Design review of a nanobody against a DUF190 domain-containing protein

The target was a DUF190 domain-containing protein from Gammaproteobacteria: MKRETVSVVRIYLRESEHLLHRIEKLLREEGKVAGLTVLRAVEGFTGQGEKHSAFLLDLSLDLPLVIEFFDSPERVEQLLALLTAHFDLPHIITWSADRVSA

The starting nanobody, numbered sequentially along the chain, was: QVQLVESGGGLVQAGGSLRLSCAASGRSVSRYSMGWFRQAQGKEREFVATIGRFTGSTYYTNSVKGRFTISRDDATNTVYLQMNSLKPEDTAIYYCAAGFLAPGISYSSLESYAYWGQGTQVTVSS

Predicted complex (target, then binder):
């Protein structure tokens, strides 16, 4: 049983076909991220902005998305530096975790 | 552009402690990976410690692990190096540095840091 410290990243953004695709491409091709997961939210808002919901008639537009990935803390620093050099991503959070593997 | 000024250096007996401060102005330290380097007489500048911009993860050169602690206070725009159990071989000019960690460039590489302070002398006597 092996435990290693990783940093987990979540990037909260609004759905945009071009933005999501561009982020995934950058992370895959230049960042060489091992993997990432995209979570589609049912509902969300930021601050005093308009509430965005999957229940509305225009469900596929402007929905909250979360891009999540993890790697060693040094790799995460490098990946976030890469991302923030190319995109304005004001809602990034990170936290420390243990990755457990056999 | 950020300006960095180190303080807290001085003469201390082996086994003693010092706390170095790096006061930043012009920009917030939270925009950078922040590091400490040192240069002993006749030697190349070497990595001591860094604290990551995004994760706050800390890294240390092996010879200081367990003895030195880097920290960052965004409210006062200051980075610290707490140095405990000092040894004569820790004698050097200590430099604060600010920069960006890029893919393929290590936190311990001088090339990762674009902004440097003037340095503060630490002398550890036997």
């Amino acid at each position: 049983m092996k435990r290693e410290t990783v940093s987990v990243v979540r990037i909260y953004l609004r759905e945009s076909e071009h933005l999501l695709h561009r982020i995934e491409k950058l992370l895959r091709e230049e960042g060489k991220v091992a993997g990432l997961t995209v979570l589609r939210a049912v509902e969300g808002f930021t601050g005093q902005g308009e509430k965005h919901s999957a229940f509305l008639l225009d469900l596929s537009l402007d929905l909250p998305l979360v891009i999540e990935f993890f790697d060693s803390p040094e790799r995460v620093e490098q990946l976030l530096a890469l991302l923030t050099a190319h995109f304005d991503l004001p809602h990034i959070i990170t936290w420390s975790a243990d990755r457990v593997s056999a | 552009q950020v300006q960095l000024v180190e303080s807290g250096g001085g003469l201390v007996q082996a086994g003693g402690s010092l706390r170095l401060s790096c006061a930043a102005s012009g920009r917030s330290v939270s925009r950078y990976s922040m590091g400490w380097f040192r240069q002993a007489q006749g030697k190349e500048r070497e990595f001591v410690a860094t604290i990551g911009r995004f994760t706050g993860s800390t890294y240390y050169t092996n010879s200081v692990k367990g003895r030195f602690t880097i920290s960052r206070d965004d409210a006062t725009n200051t980075v610290y190096l707490q140095m405990n159990s000092l040894k004569p071989e820790d004698t050097a000019i200590y430099y604060c540095a600010a920069g960006f960690l890029a893919p393929g460039i290590s936190y311990s590489s001088l090339e990762s840091y674009a902004y440097w302070g003037q340095g503060t002398q630490v002398t550890v006597s036997s």

All structures and binding effects described here came from computation rather than measurement.

The first candidate carried A102T in the binder's CDR3, where alanine only grazed target Q78. Relative to the parent, the best design so far, it was predicted to be neutral for binding. T102 made a backbone hydrogen bond to Q78, but this brought no clear benefit, and the mutation was not kept.

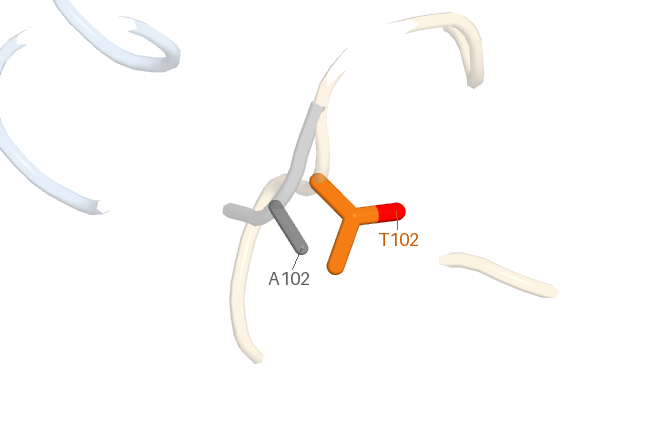
Binder mutation A102T, with the old side chain gray and the new one orange; target residues, blue in close-ups, were too distant to be drawn here. The close-ups each come from a single predicted structure, whose polar contacts are dashed; the text follows the consensus of the predictions, so the two can differ.

T55S changed a CDR2 threonine that lay against target V76, E77 and T94 and hydrogen-bonded to E77 through both backbone and side chain. Predicted engagement of the target waned, and the parent stood. The variant could not be placed reliably on the target. Since serine retains the hydroxyl, the loss may have come from removing threonine's methyl group and the packing it supplied.

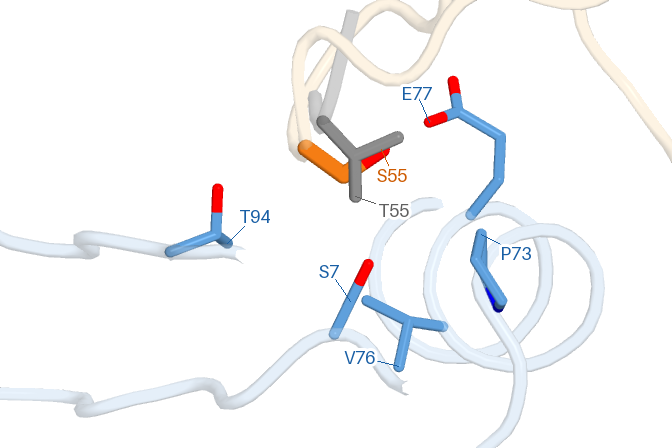
Binder mutation T55S, shown with target S7, P73, V76, E77 and T94.

L101V and P103G came together in CDR3, where L101 rested on target E77 and Q78 and P103 brushed Q78. In the predictions, the double mutant looked like a step backward and was dropped. No dependable binding geometry emerged. A shorter side chain at 101 or a floppier loop at 103 could each have been responsible.

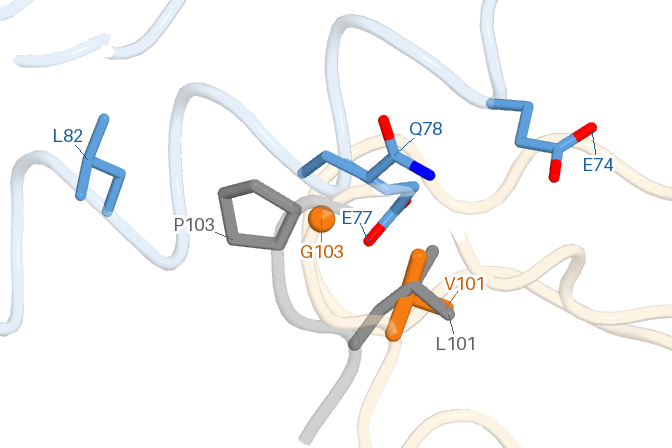
Binder mutations L101V and P103G, shown with target E74, E77, Q78 and L82.

The next candidate paired G52L in CDR2 with I105H in CDR3. The old residues had made only marginal contact, G52 with target E77 and I105 with target Q78. The result was a better predicted binder, which became the parent. L52 packed against target P73 and E77, and H105 formed a backbone hydrogen bond to Q78. Binder S33 gained a hydrogen bond to E77, while binder T55 lost its side-chain bond and packing there. Filling the space beside the glycine plausibly helped, although neither mutation was tested alone.

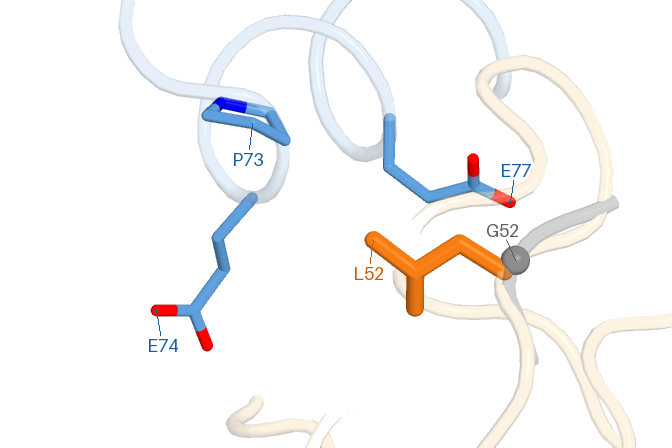
Binder mutation G52L, shown with target P73, E74 and E77.

S33R and P103M replaced a CDR1 serine that hydrogen-bonded to target E77 and a proline that now sat against target Q78 and L82. The pair weakened predicted binding and was set aside. M103 kept the proline's partners and also reached target G31, but R33 hardly met E77, and binder T55 lost its backbone bond to that glutamate. Arginine may have been too large to exploit the nearby negative charge, though its effect could not be separated from the methionine's.

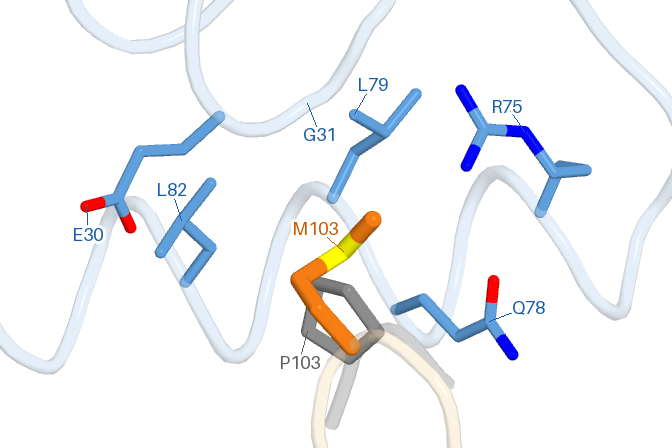
Binder mutation P103M, shown with target E30, G31, R75, Q78, L79 and L82.

Y59R altered a CDR2 tyrosine that, in this parent, only skimmed target P73 and E74. It was predicted to be detrimental to binding and was not kept. R59 packed against E74 and formed a salt bridge with it, so the contacts did not explain the decline. An exposed charge pair can return little once the cost of displacing water and ordering a long side chain is paid.

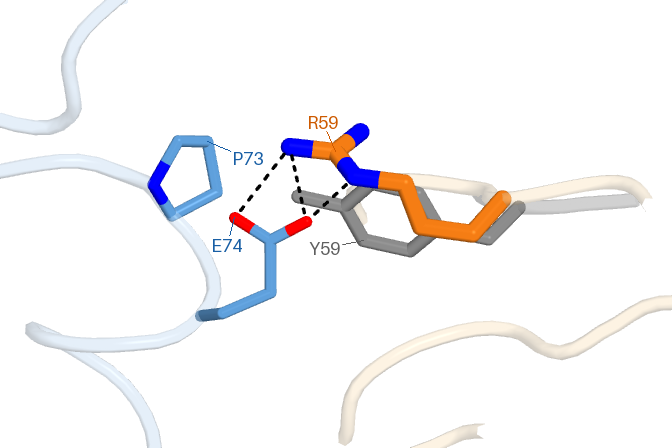
Binder mutation Y59R, shown with target P73 and E74.

L52E substituted glutamate for the leucine lying against target P73 and E77. Modelled engagement fell sharply, and leucine stayed. There was no trustworthy structure of the complex, but the likely problem was trading nonpolar packing for a negative charge close to target E74 and E77.

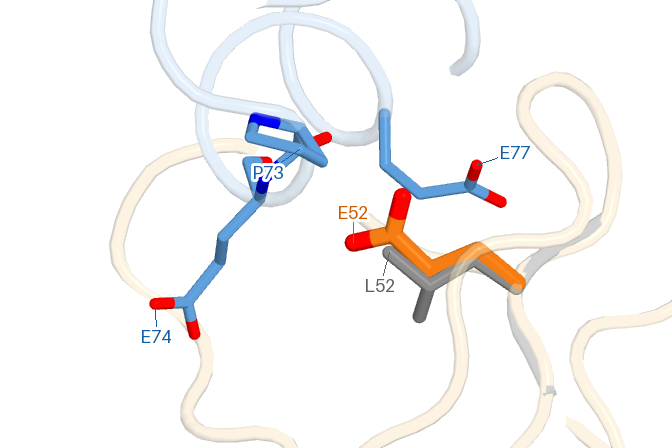
Binder mutation L52E, overlaid on the parent's pose beside target P73, E74 and E77.

Y59Q and G104L changed two lightly engaged binder residues, Y59 near target P73 and E74, and G104 near target Q78. This mutant looked like a large step backward in the predictions and was discarded. Its position on the target remained uncertain. Glycine may have allowed a CDR3 turn that leucine could not adopt, but losing the tyrosine could also have contributed.

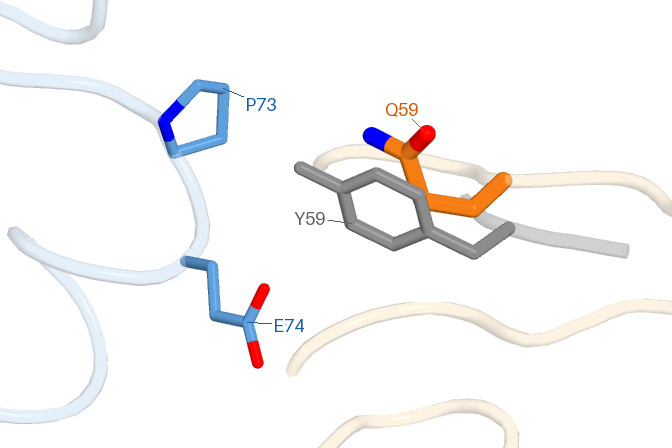
Binder mutation Y59Q, shown with target P73 and E74.

A102G and P103S altered neighbors in CDR3. The alanine had glancing contact with target Q78 and A81, while the proline leaned on Q78 and L82. The outcome was a worse predicted binder, and the parent was retained. G102 made a backbone hydrogen bond to Q78, but S103 had no lasting contact with the target. Lost packing and a more flexible loop probably outweighed the new bond.

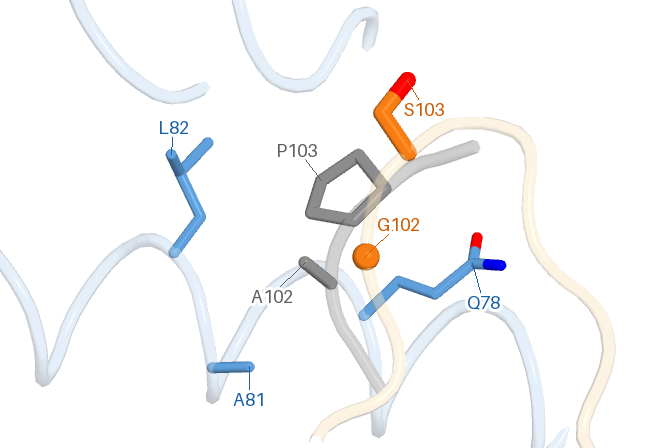
Binder mutations A102G and P103S, shown with target Q78, A81 and L82.

F54Q was combined with P103L. In CDR2, F54 lay across target E77, L80, A81 and T84 and made backbone hydrogen bonds to E77 and T94, while binder P103 contacted target Q78 and L82. Together the mutations greatly weakened predicted binding, and neither was kept. The complex could not be modelled with confidence. Removing an aromatic ring from a largely nonpolar patch of helix seemed the likelier cause, but this candidate did not isolate it.

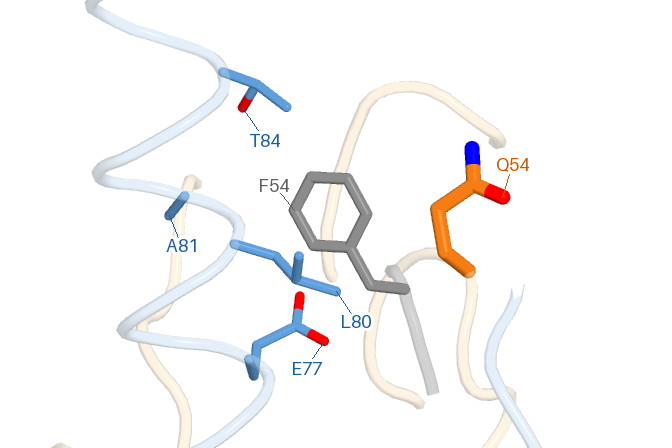
Binder mutation F54Q, overlaid on the parent's pose beside target E77, L80, A81 and T84.

S33K replaced the serine that hydrogen-bonded to target E77. Relative to the parent, it was computed to be detrimental to binding and was dropped. K33 found no stable partner on the target, so a hydrogen bond was lost with no salt bridge in return. Alongside the earlier arginine, this suggested that long, positively charged side chains fitted the position poorly.

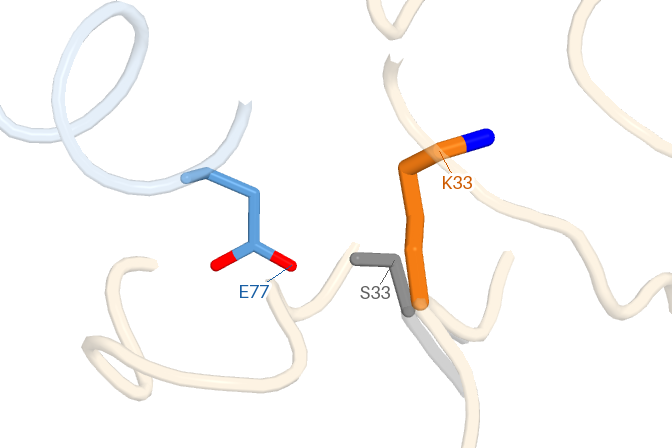
Binder mutation S33K, shown with target E77.

S106Y enlarged a CDR3 residue that just reached target E74. Predicted engagement declined, and serine stayed. The tyrosine packed against E74, but binder F54 lost its backbone hydrogen bond to target T94. Accommodating the ring may have shifted the nanobody enough to disturb CDR2.

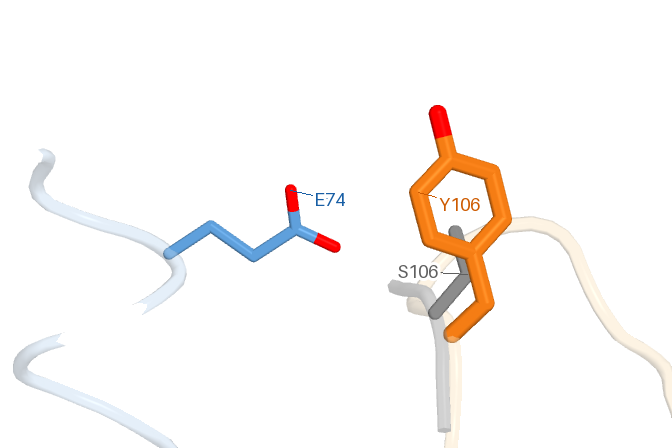
Binder mutation S106Y, shown with target E74.

P103I exchanged the proline resting on target Q78 and L82 for isoleucine. The mutant looked like an improvement in predicted binding and became the parent. I103 packed against Q78, and binder L101 gained packing on target E74. A branched, nonpolar residue free of proline's backbone constraint may have let CDR3 settle more favorably. The earlier substitutions at 103 had all come with a second mutation, so they had not shown that proline was required.

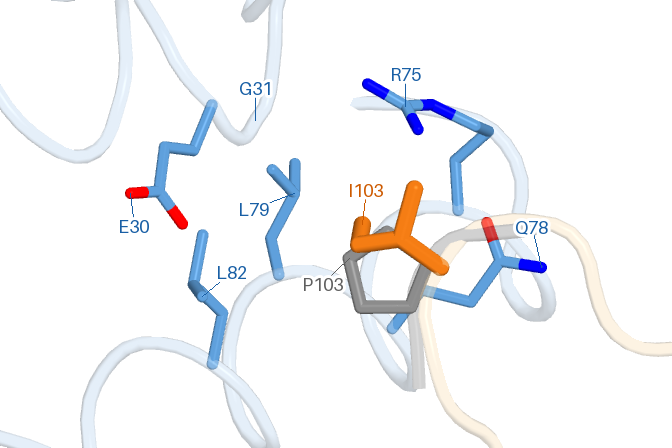
Binder mutation P103I, shown with target E30, G31, R75, Q78, L79 and L82.

F54Y and S106D added a hydroxyl to the ring covering target E77, L80, A81 and T84, and put an acid where serine had grazed target E74. They gave a worse predicted binder and were not carried forward. Y54 kept the ring's packing and hydrogen-bonded to T84, but lost the backbone bond to target T94. Binder A102 gained a backbone bond to target Q78, and D106 remained at the edge of E74. Either repulsion between the acids or a poor fit for the hydroxyl could have accounted for the result.

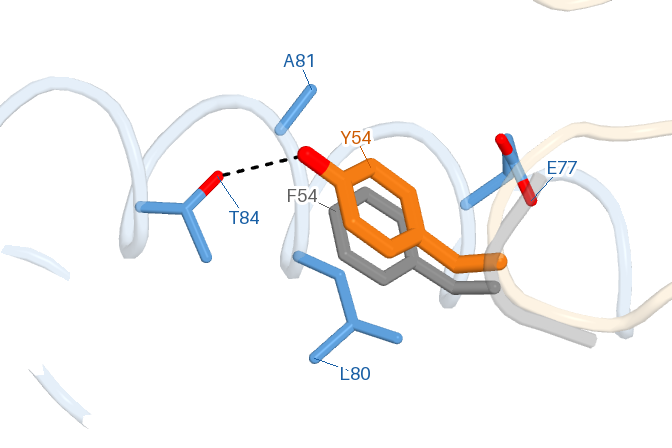
Binder mutation F54Y, shown with target E77, L80, A81 and T84.

F100T changed a CDR3 phenylalanine that had no persistent contact with the target. It strengthened predicted binding and joined the parent. T100 made only faint contact with target A81, too little to explain the gain. The effect may have been indirect, with the smaller residue allowing a more suitable loop shape.

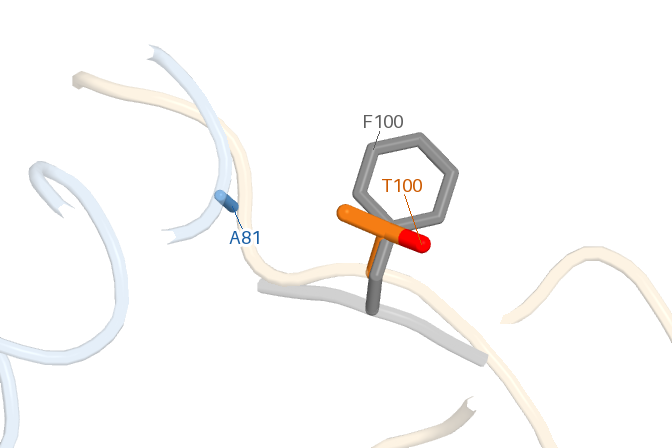
Binder mutation F100T, shown with target A81.

T55N and Y59F were both in CDR2. T55 sat against target V76 and made a backbone hydrogen bond to E77, while binder Y59 lightly touched target P73 and E74. The pair was expected to be detrimental to binding, and the parent stood. N55 hydrogen-bonded to the backbone of P73 in place of the threonine's contacts, and F59 merely brushed P73. Together with T55S, this pointed to a preference for threonine's shape at 55, although Y59F could have shared the blame.

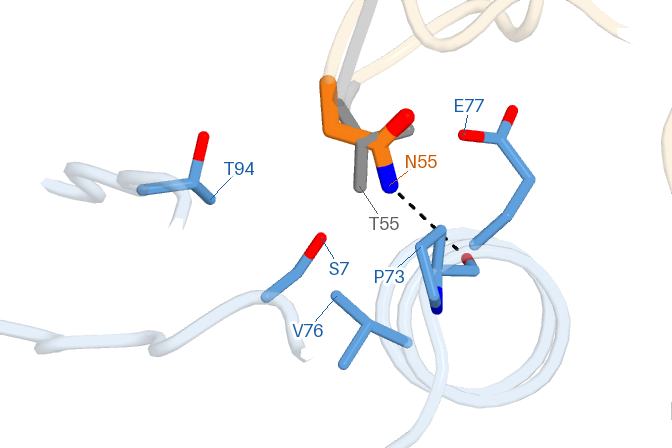
Binder mutation T55N, shown with target S7, P73, V76, E77 and T94.

S106T added a methyl group to the serine at the fringe of target E74. Predicted engagement persisted essentially unchanged, and the mutation was not adopted. T106 hydrogen-bonded to E74, while binder I103 lost packing that it had made with target L79 in the parent. The gain and the loss may have cancelled.

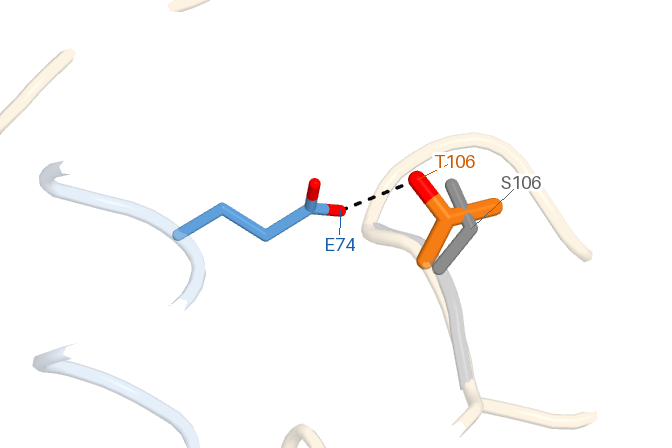
Binder mutation S106T, shown with target E74.

S33L and L52F changed two binder residues that met target E77, the serine through a hydrogen bond and the leucine through packing. In the predictions this mutant looked like an improvement, and both mutations were kept. F52 spread across target P73, E74 and E77, whereas L33 scarcely reached E77. The serine's bond disappeared, as did backbone bonds from binder T55 to E77 and from binder Y107 to E74. Broader aromatic packing plausibly more than compensated, but the two mutations were not tested separately.

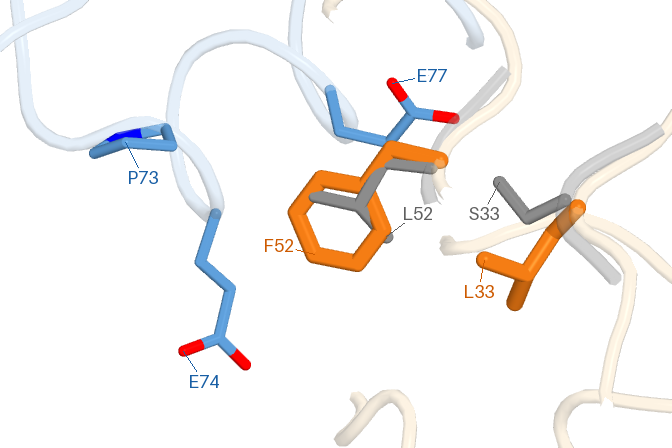
Binder mutations L52F and S33L, shown with target P73, E74 and E77.

That candidate was the best overall, with a confidently modelled interface and far better predicted binding than the starting design. It differed from the start by S33L, G52F, F100T, P103I and I105H, and its sequence was: QVQLVESGGGLVQAGGSLRLSCAASGRSVSRYLMGWFRQAQGKEREFVATIFRFTGSTYYTNSVKGRFTISRDDATNTVYLQMNSLKPEDTAIYYCAAGTLAIGHSYSSLESYAYWGQGTQVTVSS

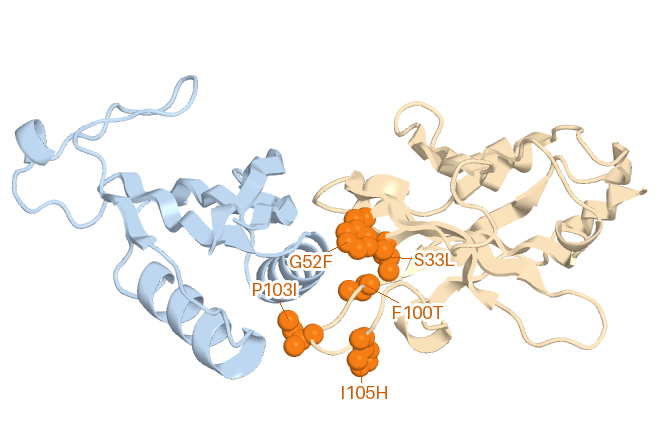
The whole final complex, with the target pale blue, the binder pale orange and the side chains that differ from the start as orange spheres.

The predictions favored a binder that covered the target's helix from P73 to T84 with nonpolar side chains and met its polar residues with backbone hydrogen bonds. In the final design those bonds ran from binder R53 and F54 to target E77, and from binder A102 and H105 to target Q78. CDR2 did best with a large hydrophobic residue at 52 over target P73, E74 and E77, phenylalanine at 54 over target L80, A81 and T84, and threonine at 55 against target V76. In CDR3, the favored arrangement had leucine at 101 and isoleucine at 103 around target Q78, tyrosine at 107 on target E74, and threonine rather than phenylalanine at 100.

The predictions disfavored an acid at binder position 52, long basic residues at 33, arginine at 59 and tyrosine at 106. They also supported leaving binder F54, T55, Y59, L101 and G104 alone, although the evidence for F54, L101 and G104 came only from paired mutations. Despite the target's glutamates, no candidate that introduced lysine or arginine improved predicted binding, and an extra hydrogen bond was no guarantee of progress. Close nonpolar packing and, apparently, a well-seated CDR3 counted for more.